# Fitting a nanobody to an I78 family peptidase inhibitor

An arginine sits on a strand of our target, a peptidase inhibitor I78 family protein from Streptomycetaceae, offering a binder both a positive charge and a long stem to lean against. Nearby lie a tryptophan and a loop rich in hydrophobic residues.

Target sequence: MAPTPHDQDPGGQDGRRPPFPAPNPHDDLGAYPGLPQAQAEQRAYDRGWQTVRSLPPDAVVTMEYMAGRLNFTVADGRVQRCWMG

Starting nanobody: QVKLEESGGGSVQTGGSLRLTCAASGRTSGLYDMGWFRQAPGKEREFVSGIDLKFGLKGYADSVKGRFTISRDNAKNTVDLQMNSLKPEDTAIYYCAAKVDGEFTSDPSKYDYWGQGTQVTVSS

Modelled complex:
């Protein structure tokens, strides 16, 4: 049983933070493997991802799903694996 | 086309340890991740731990973090789950699972191959 993202009614917050779980942007996740880490992170923010989690090999992570987060595994300065949540 | 076999289950007292092994055979070169799920009577199957076979990324359910350790041996095509400090609530059938798509996830619907399960029983 995996967590699901929760959409909240848009109840407006101040303009300095997202009002609710940020939606996942439309993006081609296949474009990320092979990119240098900095270029991948810049693309992600340019495409509207709210957070980027870049992880080294053998990292231990929590398994919560976070809308608006893009995840990378990075080895030798380049993205190896990319997934949302 | 991929077969998963669990071993290492059994009975142990609270505070004890067990080590589960999942052996993968068949056309394993396409697997991204392997992991462990468990199902207690009357409950839904839940994620325990997973590992990225190529890069070693590991995930744990909150309820087992710090007590369970997942590891892989790519030469043997096995994944182990070392379970320490066992509690009665860890009692369940433990299933090995494997998946071919790229999402690192605790969602059982994303896993393509499943073992038959091994019983773990933790007594008070």

Every structure and binding outcome here is a computed prediction, with nothing measured. Numbering runs sequentially along each chain, without an antibody scheme.

In the starting model, that arginine, R81, forms salt bridges with the binder's D33 and D52. The binder's CDR2 loop runs along target residues D58 to V61, while F104 in CDR3 rests against the target's V61, M63, R81 and W83. Each design mutates the template, meaning the best nanobody so far, and is compared with it.

## 1. L57Y

Tyrosine replaces leucine in CDR2, and the design ranks far lower. The leucine nestles against the target's L55, A59 and W83, whereas the mutant cannot be placed reliably. A large ring with a polar tip probably overfills this hydrophobic space.

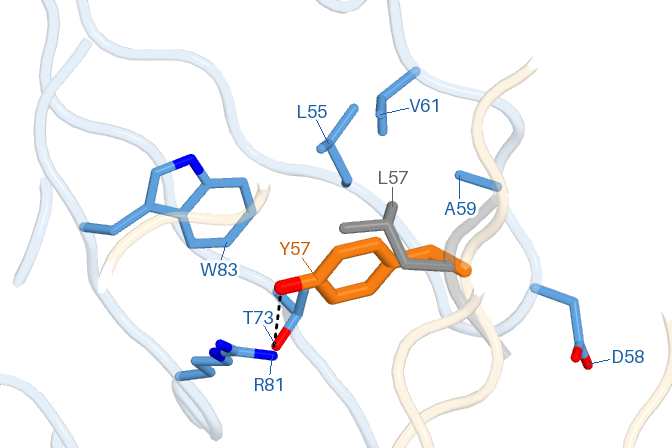
L57Y, with the old side chain gray, the new one orange, and target residues including L55, A59 and W83 blue. Dashes in these pictures mark polar contacts in a single prediction; a bond that most other predictions lack is treated as absent in the text.

## 2. E103Q

In CDR3, glutamate becomes glutamine, and predicted binding is stronger. The glutamate's backbone hydrogen-bonds to target R81; the glutamine instead lies against target W83 and hydrogen-bonds to the backbone of M84. A neutral amide can donate a hydrogen bond where a carboxylate cannot, which may outweigh some lost CDR2 packing. E103Q joins the template.

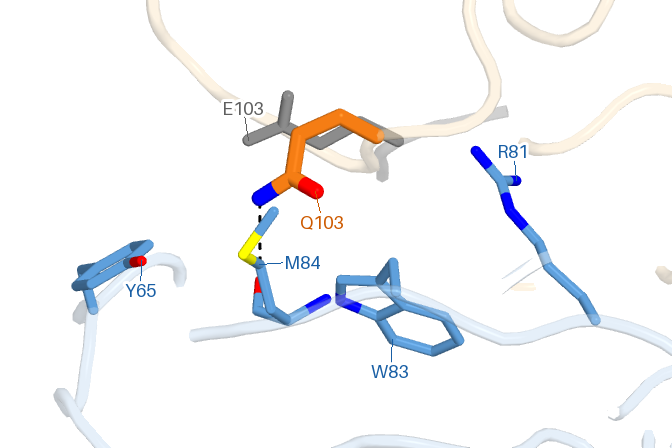
E103Q beside target residues Y65, R81, W83 and M84.

## 3. L57M

With methionine at CDR2 position 57, the design scores far below the template. The side chain still meets target A59 and W83 but loses V61. Nearby contacts rearrange, and the binder's F55 and K58 give up their bonds to target D58, suggesting that the longer side chain displaces the loop.

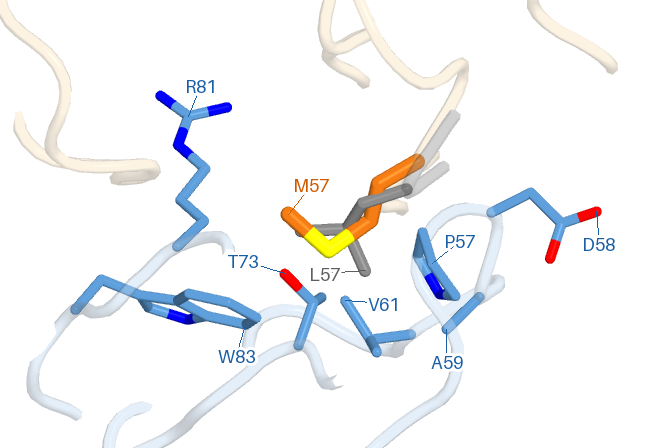
L57M with target residues including D58, A59, V61 and W83.

## 4. Q103W

Tryptophan in place of the CDR3 glutamine is computed to be strongly unfavorable. It keeps contact with target W83 and reaches L29, but forfeits the hydrogen bond to M84. CDR2 also loses its bonds to target D58, so accommodating the ring may shift the wider interface.

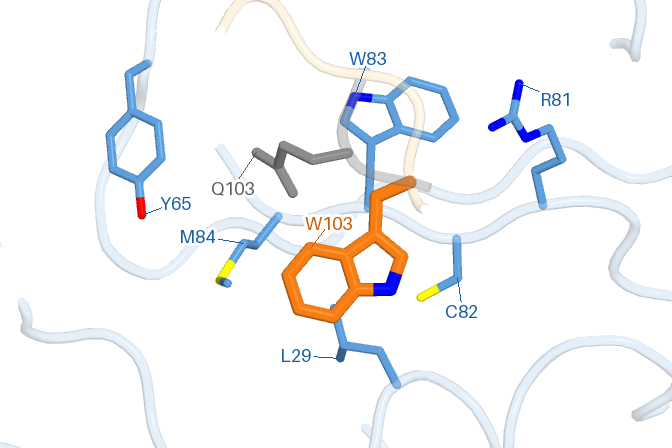
Q103W among target residues including L29, W83 and M84.

## 5. D52L, G56E and S106D

This design changes CDR2 at 52 and 56 and CDR3 at 106, and is far inferior by the score. In the template, D52 pairs with target R81, G56 skims target D58 and A59, and S106 meets target M63. The mutant has no dependable binding pose. Losing a salt bridge or placing acids beside acidic and hydrophobic residues could each be responsible.

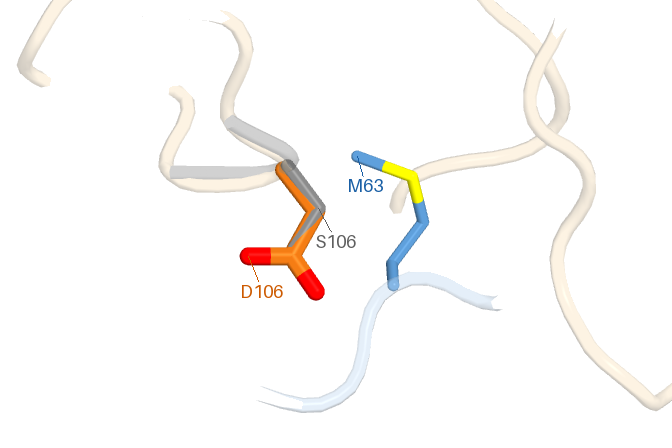
S106D near target M63, with the variant laid onto the template's pose.

## 6. D33G

Reducing this CDR1 aspartate to glycine makes predicted binding much weaker. The carboxylate that pairs with target R81 is gone, and no convincing complex emerges. That salt bridge looks like an anchor, although glycine may also loosen the loop.

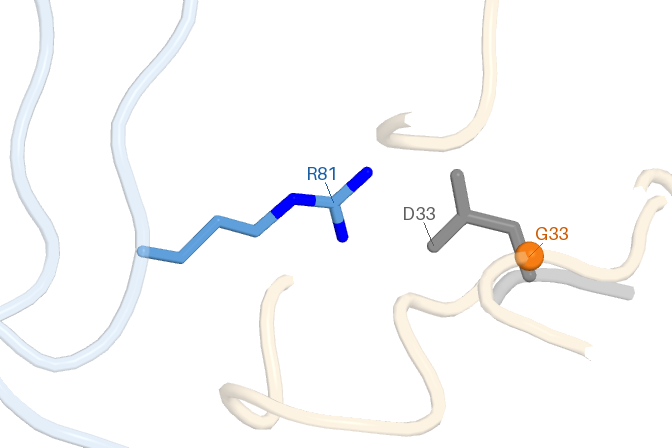
D33G and target R81, with the variant superimposed on the template's pose.

## 7. K99S, G102P and T105P

A serine and two prolines enter CDR3, and the result ranks far lower. K99S removes a positive charge near target R81, P102 retains the backbone bond to that arginine, and P105 gains packing against target M63 and W83. These look helpful, yet CDR2 loses its bonds to target D58. The rigid prolines might alter how the binder sits, but no mutation is tested alone.

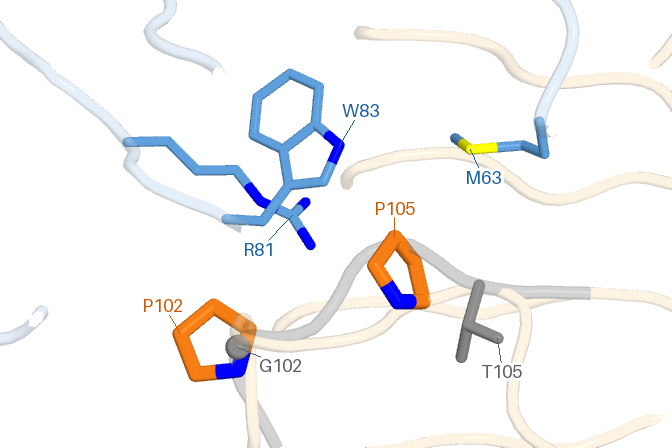
G102P and T105P with target residues M63, R81 and W83.

## 8. L57V

Shortening the CDR2 leucine to valine is computed to be favorable. Leucine touches target A59, V61 and W83, while valine keeps only V61. Elsewhere, binder F55 regains target T73 and binder F104 loses target R81. Given the tyrosine and methionine results, a compact side chain plausibly lets CDR2 settle more comfortably. L57V is carried forward.

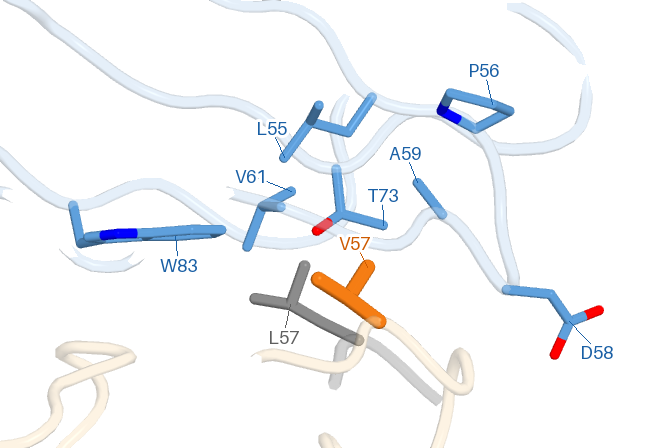
L57V facing target residues including A59, V61, T73 and W83.

## 9. K110E

Reversing this CDR3 charge gives a design that scores below the template. Neither lysine nor glutamate has a lasting contact with the target, so the effect appears indirect. Binder Y60 gains backbone bonds to the target loop, while binder V57 loses target V61 and binder R72 loses its salt bridge to target D58.

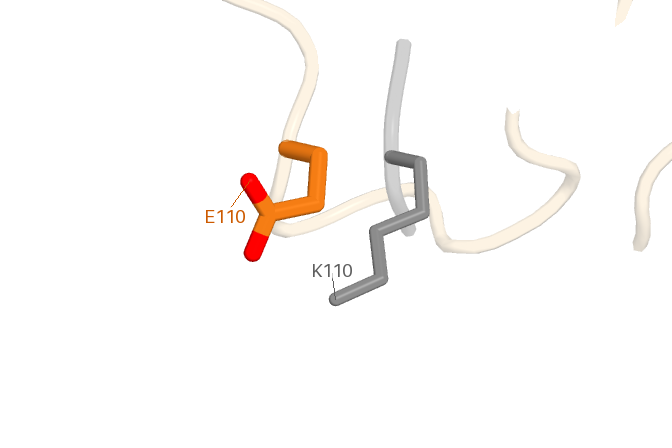
K110E, with no target residue close enough to draw.

## 10. V100S, G102A and K110E

The same reversal, combined with serine at 100 and alanine at 102 in CDR3, ranks higher. Positions 100 and 110 stay off the target, and A102 keeps glycine's backbone bond to target R81. Binder Q103 and F104 gain packing against target M84 and R81, respectively, though binder K58 loses its salt bridge.

Since K110E alone is unfavorable, one or both companions presumably make the difference, perhaps by reshaping CDR3. All three enter the template.

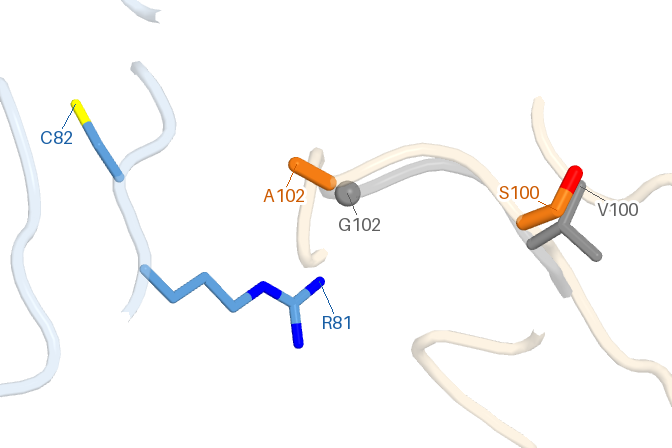
G102A and V100S with target residues R81 and C82.

## 11. F55V, G56A and T105Y

With valine and alanine in CDR2 and tyrosine in CDR3, predicted binding is far weaker. The template's F55 covers target T73 and Q80, while G56 and T105 only graze the target. The mutant's placement is uncertain; losing the phenyl ring or crowding either other position could explain the drop.

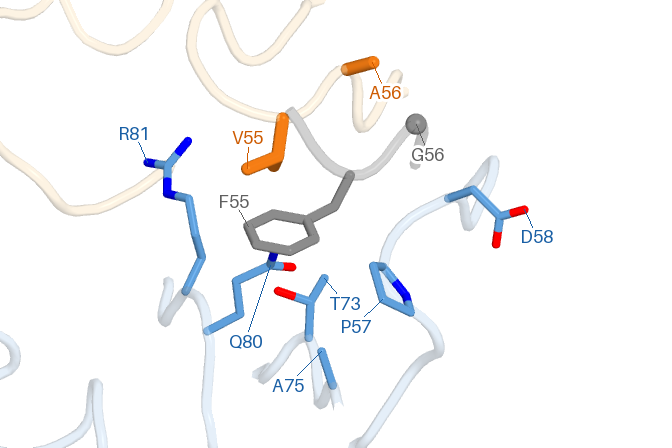
F55V and G56A near target residues including D58, T73 and Q80.

## 12. T105L

Swapping this CDR3 threonine for leucine is far inferior by the score. Threonine brushes target M63, and leucine makes only glancing contact with M63 and M84. Meanwhile, binder Q103 and F104 lose their packing against target M84 and R81. The larger side chain seems to disturb its neighbors while burying little itself.

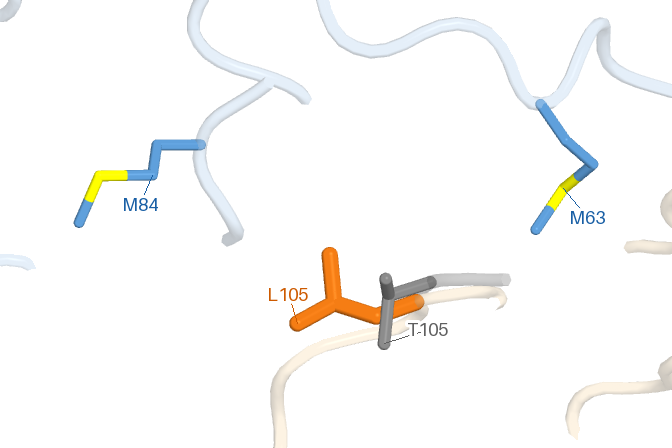
T105L beside target residues M63 and M84.

## 13. V57H

Histidine at CDR2 position 57 ranks lower than valine. It keeps target V61, adds A59 and W83, and hydrogen-bonds to T73, but binder F104 loses its hold on target V61. The extra contacts may not repay the cost of fitting a larger, polar ring here.

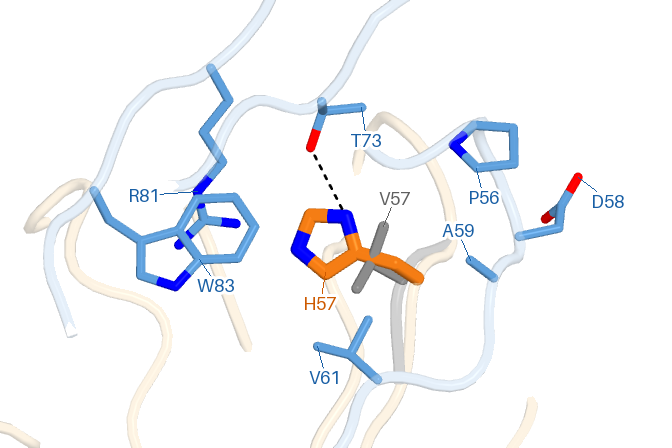
V57H among target residues including A59, V61, T73 and W83.

## 14. D101E

Lengthening this CDR3 aspartate to glutamate leaves the score essentially level. Both acids sit at the fringe of target R81, and the added reach brings no new interaction. The template keeps aspartate.

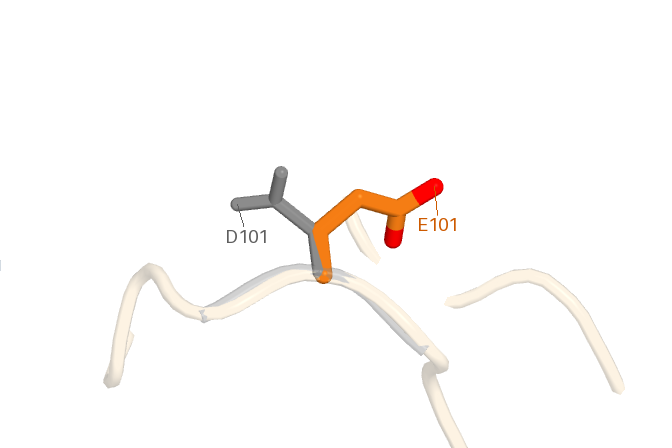
D101E, with no target residue near enough to appear.

## 15. G56V, D101E and A102P

Pairing valine in CDR2 with glutamate and proline in CDR3 is computed to be highly unfavorable. The mutated positions keep their contacts, but binder K58 no longer rests on target V60. The contacts explain little of so large a drop. Because D101E alone is neutral, backbone strain from G56V or A102P is a reasonable suspect.

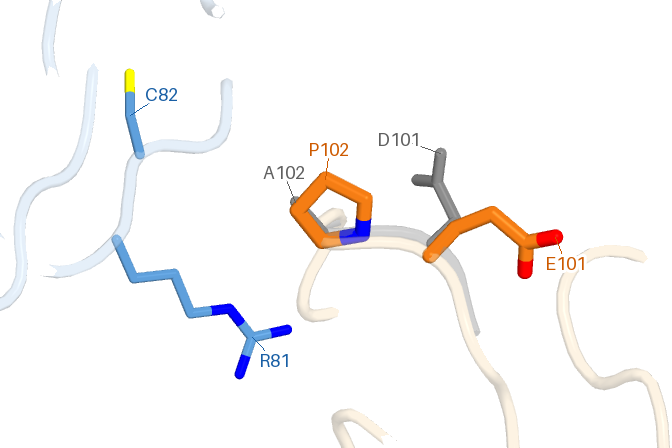
A102P and D101E with target residues R81 and C82.

## 16. Y32K

Lysine replaces tyrosine in CDR1, and predicted binding is about unchanged. Tyrosine leans on target R81, whereas lysine hardly reaches it, and binder F104 also loses that contact. This packing appears dispensable, but with no gain, the template retains tyrosine.

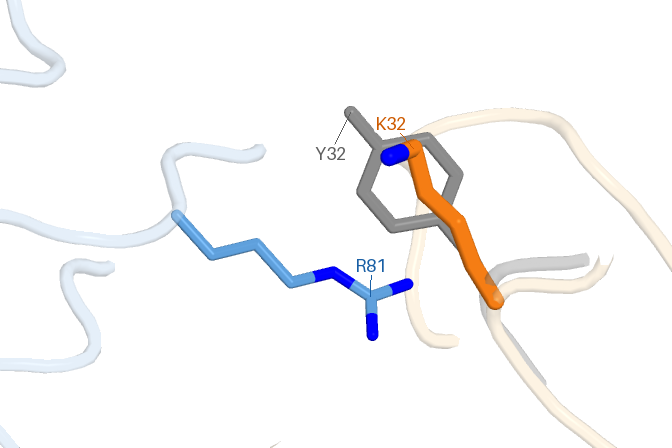
Y32K next to target R81.

## 17. K58P

Proline at CDR2 position 58 scores far below the template. The lysine's backbone hydrogen-bonds to the backbones of target A59 and V61, and the residue lies against V60. With proline, no reliable pose is found. Proline lacks a backbone NH and restricts the chain's shape, so it probably breaks this strand-like pairing.

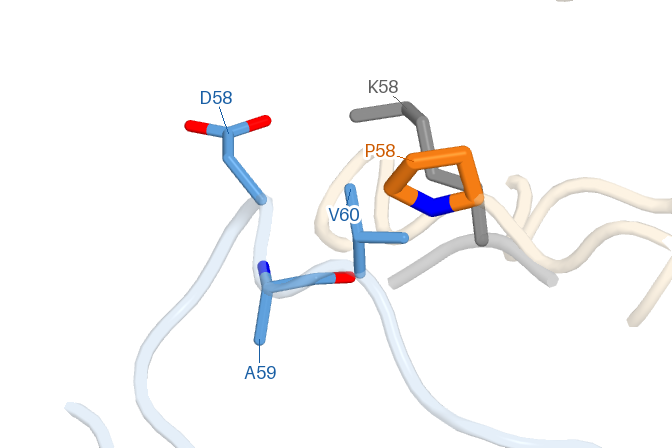
K58P with target D58, A59 and V60, the variant overlaid on the template's pose.

## 18. Y32W, F55S and G59L

Tryptophan enters CDR1 as serine and leucine enter CDR2, and the design ranks far lower. W32 still meets target R81, S55 keeps target D58 and T73 but loses Q80, and L59 presses against target V61 and M63, which glycine only skims. Binder F104 loses those same residues, so leucine may be displacing it, although the mutations' effects cannot be separated.

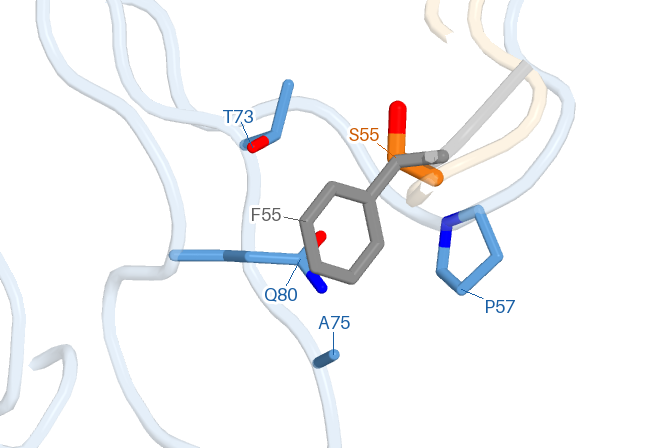
F55S with target residues P57, T73, A75 and Q80.

## What this target wants

Design 10 is the overall best, carrying L57V, V100S, G102A, E103Q and K110E. It ranks far above the starting nanobody, and its interface is predicted with confidence.

Final sequence: QVKLEESGGGSVQTGGSLRLTCAASGRTSGLYDMGWFRQAPGKEREFVSGIDLKFGVKGYADSVKGRFTISRDNAKNTVDLQMNSLKPEDTAIYYCAAKSDAQFTSDPSEYDYWGQGTQVTVSS

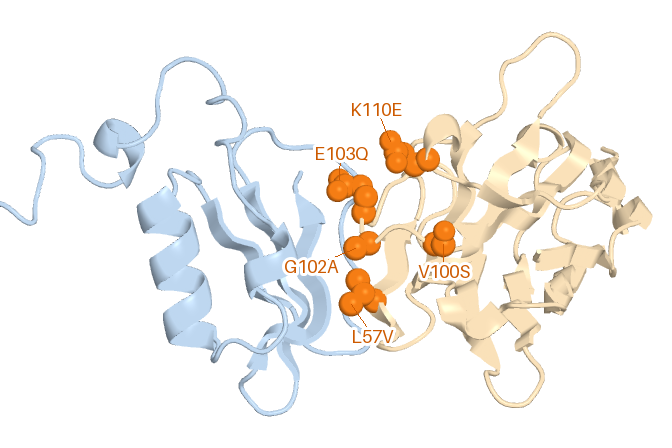
The final complex, with the target pale blue, the binder pale orange, and side chains that differ from the start as orange spheres.

The predictions favor acidic partners for target R81, supplied by binder D33 and D52, with the clearest evidence for D33. They also favor a CDR2 backbone that pairs with the target loop through F55 and K58. At binder position 57, compact valine is preferred to every larger residue tried, even those making more contacts.

In CDR3, a neutral amide at 103 suits target W83 and the backbone of M84. The binder's aromatic F104, never mutated here, spans target V61, M63, R81 and W83 and looks worth preserving.

The predictions argue against stripping the acid from binder position 33, putting proline at 58, or adding bulk at 57, 103 or 105. Replacing the CDR2 glycines at 56 and 59 also looks risky, though that evidence comes only from combined mutations.